Student: How does the starting nanobody sit on its target, a helix-turn-helix transcriptional regulator from Mammaliicoccus?

Target: MYKLKRKKFLVKLVEIDLNGNSFSKLVPINRSYLSNILTGKAKPSELMVLKFAKVLKCDVNEIFEVFDESGE

Starting design: QVQLQESGGGLVQAGGSLRLSCAASGSIRIILYMGWYRQAPGKQRELVAHSYLNFGPDYADSVKGRFTISRDNAKNTVYLQMNSLKPEDTAVYYCNALVFYRGGSYDDYWGQGTQVTVSS

Computed backbone of the complex, before any changes:
């Protein structure tokens, strides 16, 4: 399972001159779903995680934390 | 350097309201989030609310529906409207911000805290 590193993600957006709207169009991803991922209300699939990493031009583990469903 | 200055704390009766303010000043390019944590005596500091740039706010479950965070980006200021206050809301409230500096680095900043006391 994947959990977004909220702080790292927000910083990365600024570093590559994106905001929530422009990032959502590039993935693409629904804006409500993006906000739910940011706040932890939704957990992205592995495919979605790879799309985030591709748009941000970074490694998955730079912006996502891998965890076990057992609540590691 | 960045400084966070809280105001608006105090003593209030249960069921009452307070409005906290936090102003950020210094070498600021962008504030990515601003918000509030609180710490009651003998307890761990906990998130109360964050206001994110270009995203919806985040609230602790214990305050949803009672507290409202808002942000004035022109003044680099965040507000916390606290309604229907309960004695368990008694804590020191700390302003917190993630700041991207002029010069390209970033860090989290914390205010000195403001006491909120809710009496029954």
């Amino acid at each position: 399972m994947y959990k977004l590193k909220r702080k790292k993600f927000l910083v990365k957006l600024v570093e590559i001159d994106l905001n929530g709207n422009s990032f959502s169009k590039l993935v693409p991803i629904n804006r409500s779903y993006l906000s739910n991922i940011l706040t932890g209300k939704a957990k992205p699939s592995e495919l979605m995680v790879l799309k985030f990493a591709k748009v941000l031009k970074c490694d998955v583990n730079e912006i996502f934390e891998v965890f076990d469903e057992s609540g590691e | 350097q960045v400084q966070l200055q809280e105001s608006g704390g105090g003593l209030v009766q249960a069921g009452g309201s307070l409005r906290l303010s936090c102003a950020a000043s210094g070498s600021i390019r962008i504030i990515l989030y601003m918000g509030w944590y609180r710490q009651a005596p003998g307890k761990q500091r906990e998130l109360v609310a964050h206001s994110y740039l270009n995203f919806g706010p985040d609230y602790a479950d214990s305050v949803k529906g009672r507290f409202t965070i808002s942000r004035d980006n022109a003044k680099n200021t965040v507000y916390l409207q606290m309604n229907s206050l309960k004695p368990e809301d008694t804590a020191v409230y700390y302003c917190n911000a993630l700041v991207f500096y002029r010069g390209g680095s970033y860090d989290d900043y914390w205010g000195q805290g403001t006491q909120v006391t809710v009496s029954s």

Numbering runs sequentially along each chain.

Tutor: All structures and outcomes here are computed, not measured. The binder's CDR1 and CDR3 cover a helical patch formed by the target's L10, V11 and V14, while CDR2 reaches toward target L34 and L38. Binder D58 and D108 form salt bridges with target R6 and K7, respectively.

Student: Binder F55 lies against target L10, L13, G20, L34 and L38. Which way would F55V move binding?

Tutor: Downward, by prediction, with no reliable pose. Valine may be too short for this hydrophobic hollow.

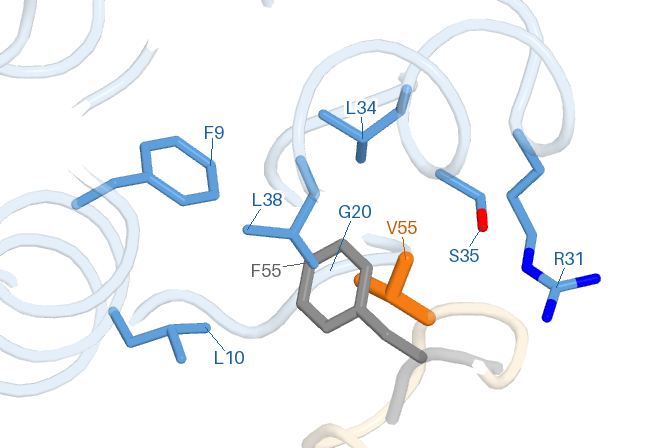
F55V near target L10, L34 and L38, with the old side chain gray, the new one orange and target residues blue. These views use one predicted model apiece and draw its polar contacts as dashes; only those that persist from model to model count as bonds in the text.

Student: Binder L32 touches target L10, V11 and V14, and binder Y106 touches V11. What does L32F+Y106K do to affinity?

Tutor: It is predicted to lower it, and the placement becomes uncertain. Phenylalanine could crowd the helix, or lysine could be a poor partner for valine.

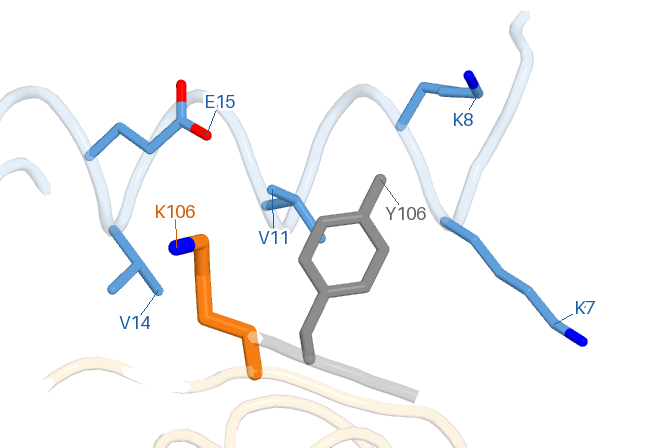
Y106K near target K7, K8 and V11.

Student: Up, down or flat for L32M alone, on that same patch?

Tutor: Down, in the model, without a dependable pose. Methionine is also hydrophobic, so leucine's branched shape may matter.

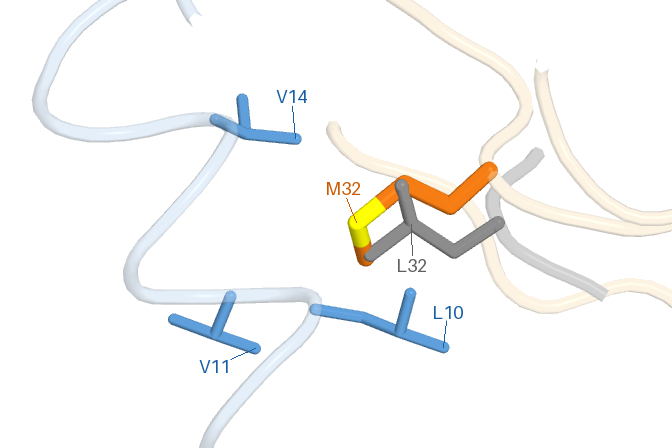
L32M beside target L10, V11 and V14.

Student: Binder D58 pairs with target R6 and touches T39, while binder Y106 meets target V11. Suppose we introduce D58E+Y106F?

Tutor: Predicted binding weakens, and no pose is convincing. Both replacements are conservative, and the contacts don't explain the loss.

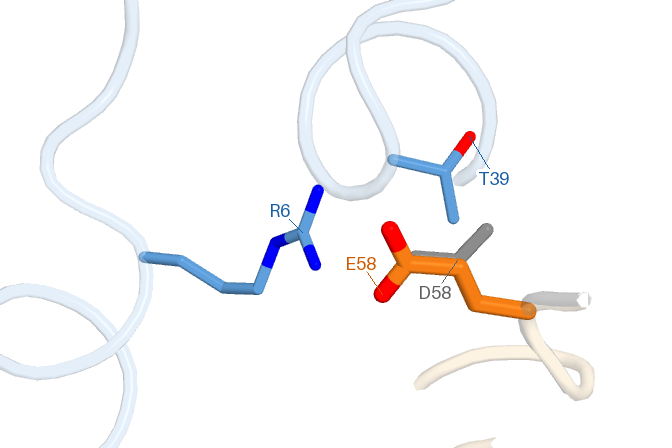
D58E, laid onto the earlier design's pose, with target R6 and T39.

Student: Binder N54 grazes target N19 and G20, next to binder F55 in its hollow. Does N54L+F55L damage the interface?

Tutor: Yes, predicted binding suffers, and the pose is unresolved. Leucine may suit the polar surroundings of 54 poorly, but neither replacement is isolated.

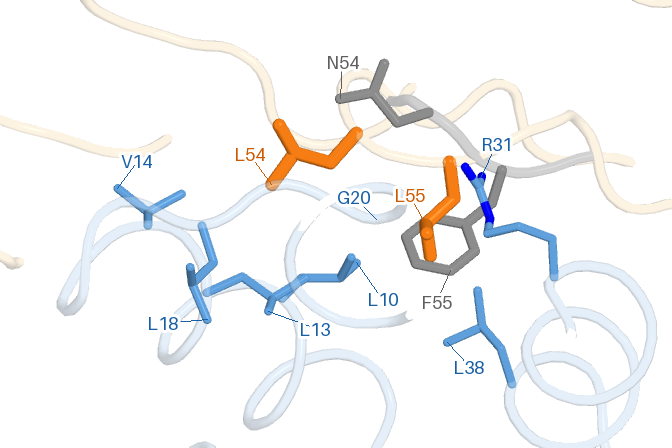
N54L+F55L near target L10, L13, G20 and L38.

Student: Back at binder L32, on target L10, V11 and V14, is L32D tighter or looser?

Tutor: Looser, by prediction, with no trustworthy placement. Burying a charge against hydrophobic side chains is probably costly.

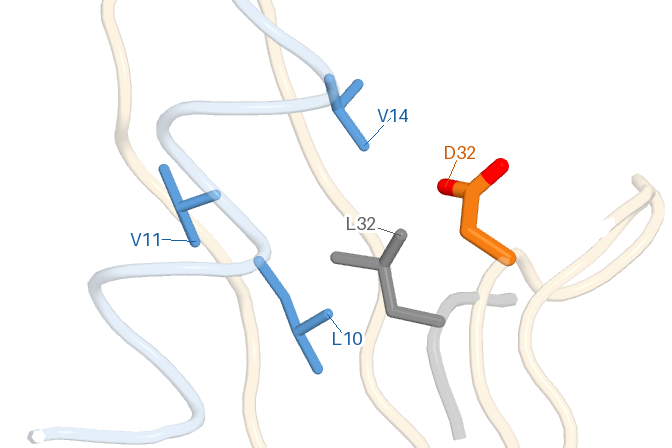
L32D beside target L10, V11 and V14.

Student: In what direction would N54D move binding, given asparagine's faint contact with target N19 and G20?

Tutor: Upward, the model says, so it enters the working design. D54 packs against both and hydrogen-bonds to the backbone of target G20 and N21, while its own backbone bonds to target R31. Binder L53 gains target L10 and V14, though binder Y33 loses L10. The carboxylate probably anchors the loop by accepting bonds from backbone NH groups.

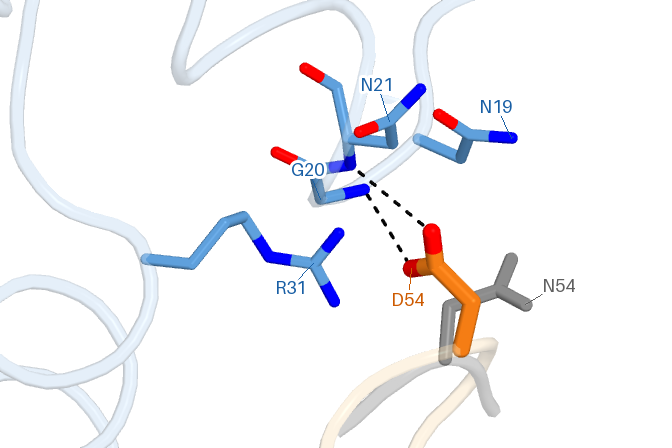
N54D with target N19, G20, N21 and R31.

Student: Binder F100 now rests on target V14 and E15, and binder D108 pairs with target K7. Tell me what F100V+D108F does.

Tutor: It lowers predicted affinity sharply, leaving no credible pose. Removing both a ring and a charge partner plausibly loosens CDR3.

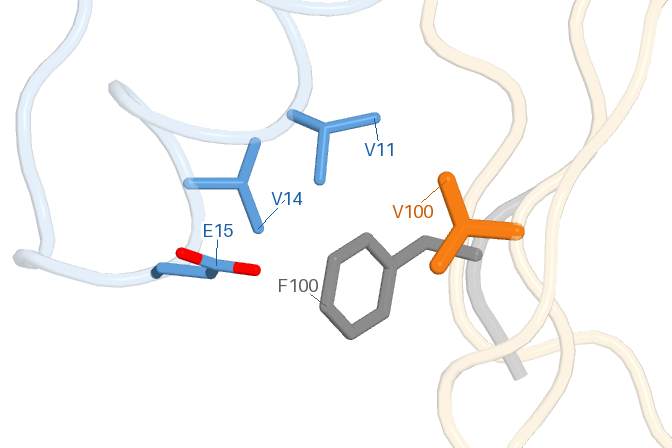
F100V near target V11, V14 and E15.

Student: Binder D54 holds the target's backbone at G20 and N21, and binder L98 touches target K7. Up, down or flat for D54N+L98R?

Tutor: Far down, as computed, with placement uncertain. This undoes the earlier gain, and arginine may also repel K7.

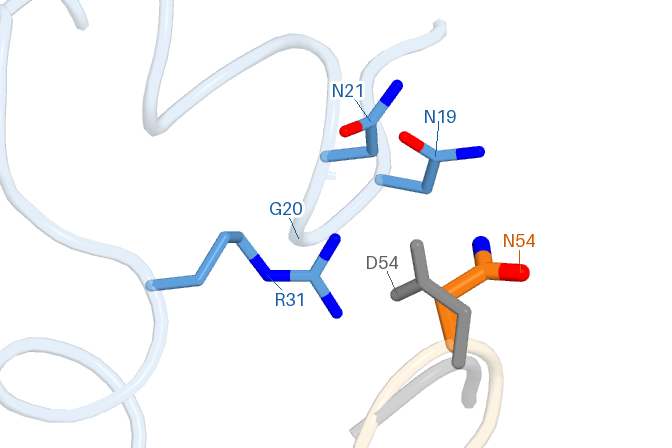
D54N, laid onto the earlier design's pose, with target N19, G20, N21 and R31.

Student: Binder L53 lies on target L10 and V14, beside that D54 anchor. What would happen with L53F+D54G?

Tutor: Binding is expected to weaken. F53 finds no lasting contact and G54 only brushes target G20, although binder F100 gains target V11. Losing the anchor's hydrogen bonds may be part of the cost.

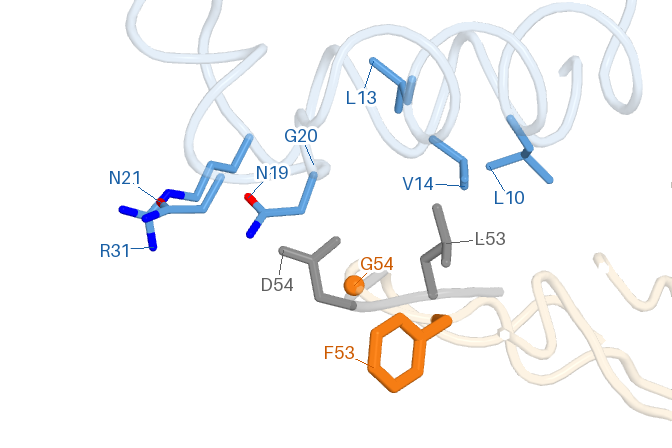
L53F+D54G near target L10, V14, G20 and N21.

Student: Binder Y52 hydrogen-bonds to target R6 and packs against it and L38. Binder F100 meets target V14 and E15. Does Y52D+F100L hurt?

Tutor: Yes, predicted binding suffers badly, and no pose stands out. Aspartate might complement arginine, but probably cannot replace the ring's packing. The share due to F100L is unknown.

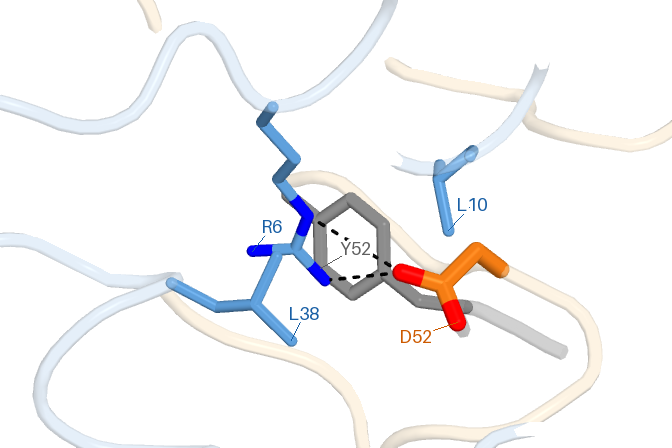
Y52D near target R6, L10 and L38.

Student: Binder F55 still fills its hollow, now also touching target S35, and binder D58 contacts only target T39. Is F55L+D58L tighter or looser?

Tutor: Tighter, by prediction, and this round updates the working design. L55 meets target G20, R31, L34 and L38, L58 keeps T39, and binder Y52 loses its hydrogen bond to target R6. With its salt bridge already gone, 58 may have little use for a charge. F55L also featured in a losing pair, so its effect may depend on its neighbours, or D58L may supply the gain.

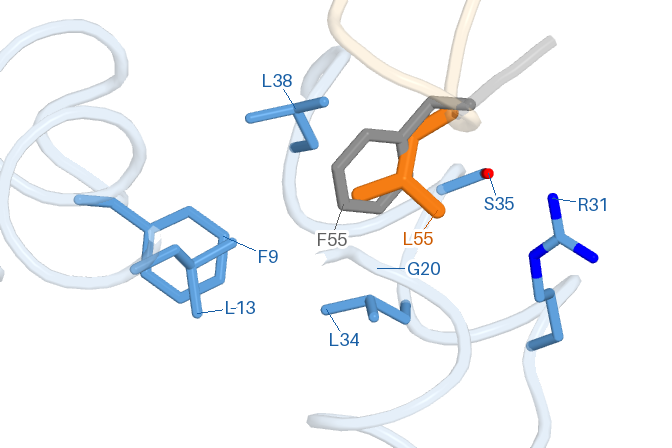
F55L among target G20, R31, L34 and L38.

Student: Binder L98 touches target K7, and binder F100 covers target V11, V14 and E15. Which way does L98F+F100H move binding?

Tutor: Upward, as modelled, and both join the working design. F98 spans target K7 and V11, while H100 only skims V14. Binder Y33 gains K7, and a salt bridge from binder R29 to target D17 disappears. The ring at 98 may compensate for lost packing at 100, though neither is tested alone.

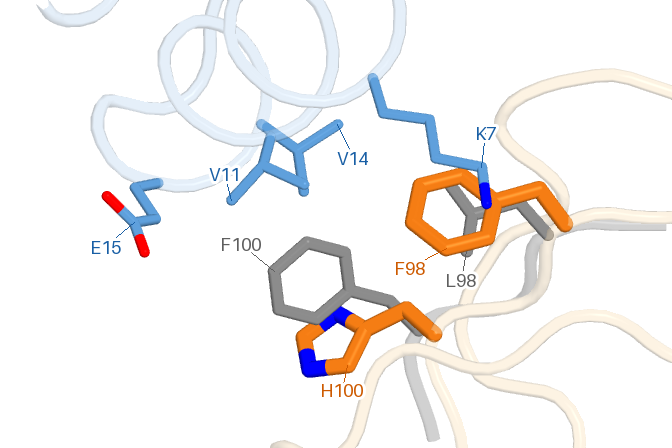
L98F+F100H with target K7, V11, V14 and E15.

Student: Binder P57 lightly touches target T39 and K41. What does P57T do to affinity?

Tutor: It leaves predicted affinity about unchanged, so proline stays. T57 grazes target T39, and a backbone hydrogen bond to target S35 shifts from binder G56 to L55. The position seems peripheral.

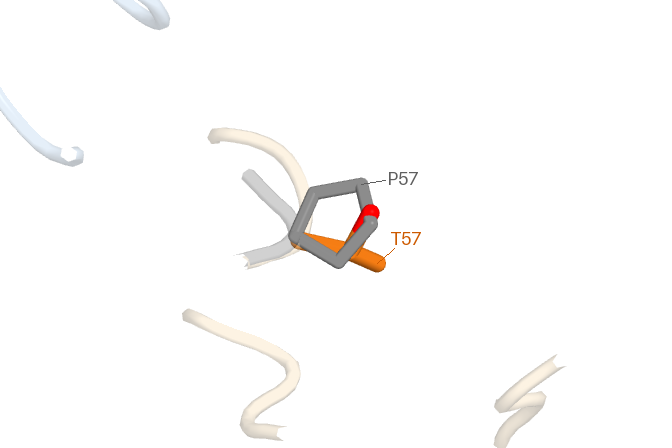
P57T, with no target residue close enough to be drawn.

Student: Binder L32 covers target L10, V11 and V14, and binder F98 covers target K7 and V11. Up, down or flat for L32V+F98S?

Tutor: Steeply down, in the prediction. V32 keeps only L10 and S98 scarcely reaches K7, although binder L53 picks up target V14. The smaller side chains probably leave the helix poorly covered.

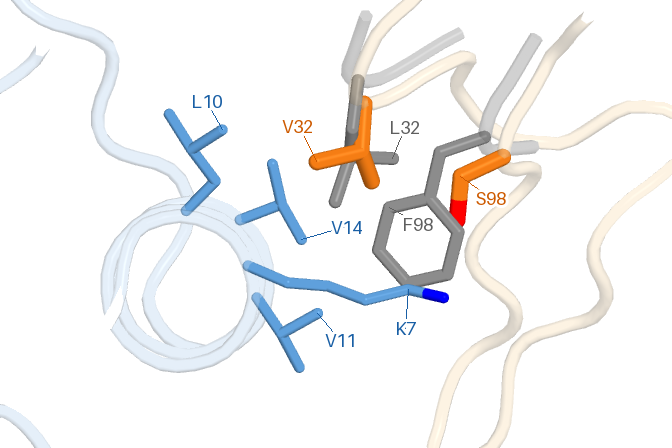
L32V+F98S with target K7, L10, V11 and V14.

Student: Suppose D108A replaces the binder aspartate paired with target K7?

Tutor: Predicted binding weakens. Alanine makes no persistent contact with the target, which suggests the salt bridge contributes.

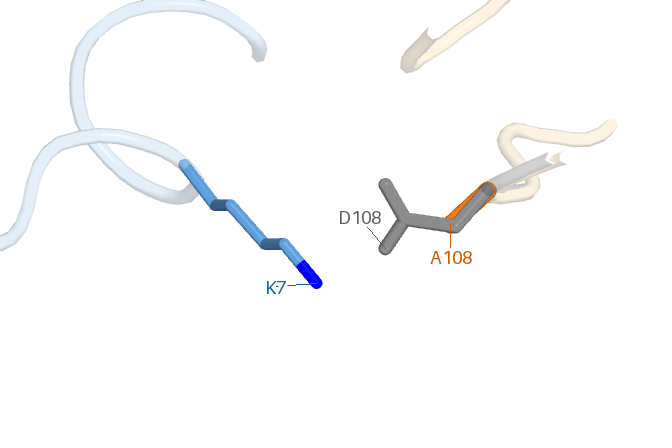
D108A near target K7.

Student: Which design comes out best overall?

Tutor: The one carrying N54D+F55L+D58L+L98F+F100H. It is predicted to bind far better than the start, with moderate confidence in the interface.

Final design: QVQLQESGGGLVQAGGSLRLSCAASGSIRIILYMGWYRQAPGKQRELVAHSYLDLGPLYADSVKGRFTISRDNAKNTVYLQMNSLKPEDTAVYYCNAFVHYRGGSYDDYWGQGTQVTVSS

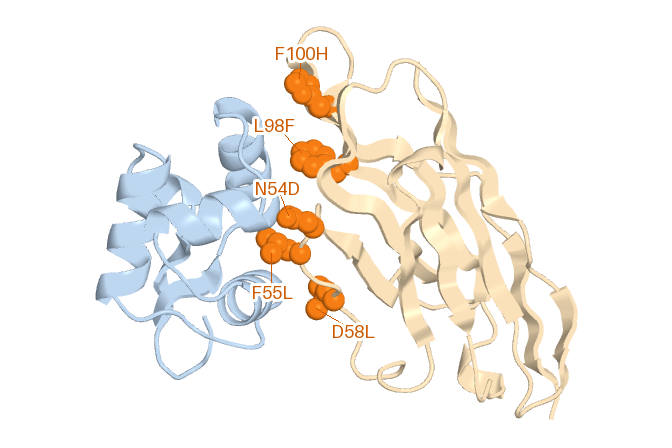
The final complex, target pale blue and binder pale orange, with side chains that differ from the start as orange spheres.

Student: So what does this target want from a binder?

Tutor: The predictions favor hydrophobic cover for its helix, with well-placed acids nearby. Keep leucine at binder 32 against target L10, V11 and V14. Use aspartate at 54 for the target's G20 and N21 backbone and for R31, with which it finally forms a salt bridge, and aspartate at 108 for target K7.

On evidence from paired replacements, they also favor tyrosine at binder 52, leucines at 55 and 58 facing target L34, L38 and T39, and phenylalanine at 98 over target K7 and V11, alongside histidine at 100. Avoid charge at 32, valine at 55 and removing either aspartate, and be wary of small or positive side chains at 98.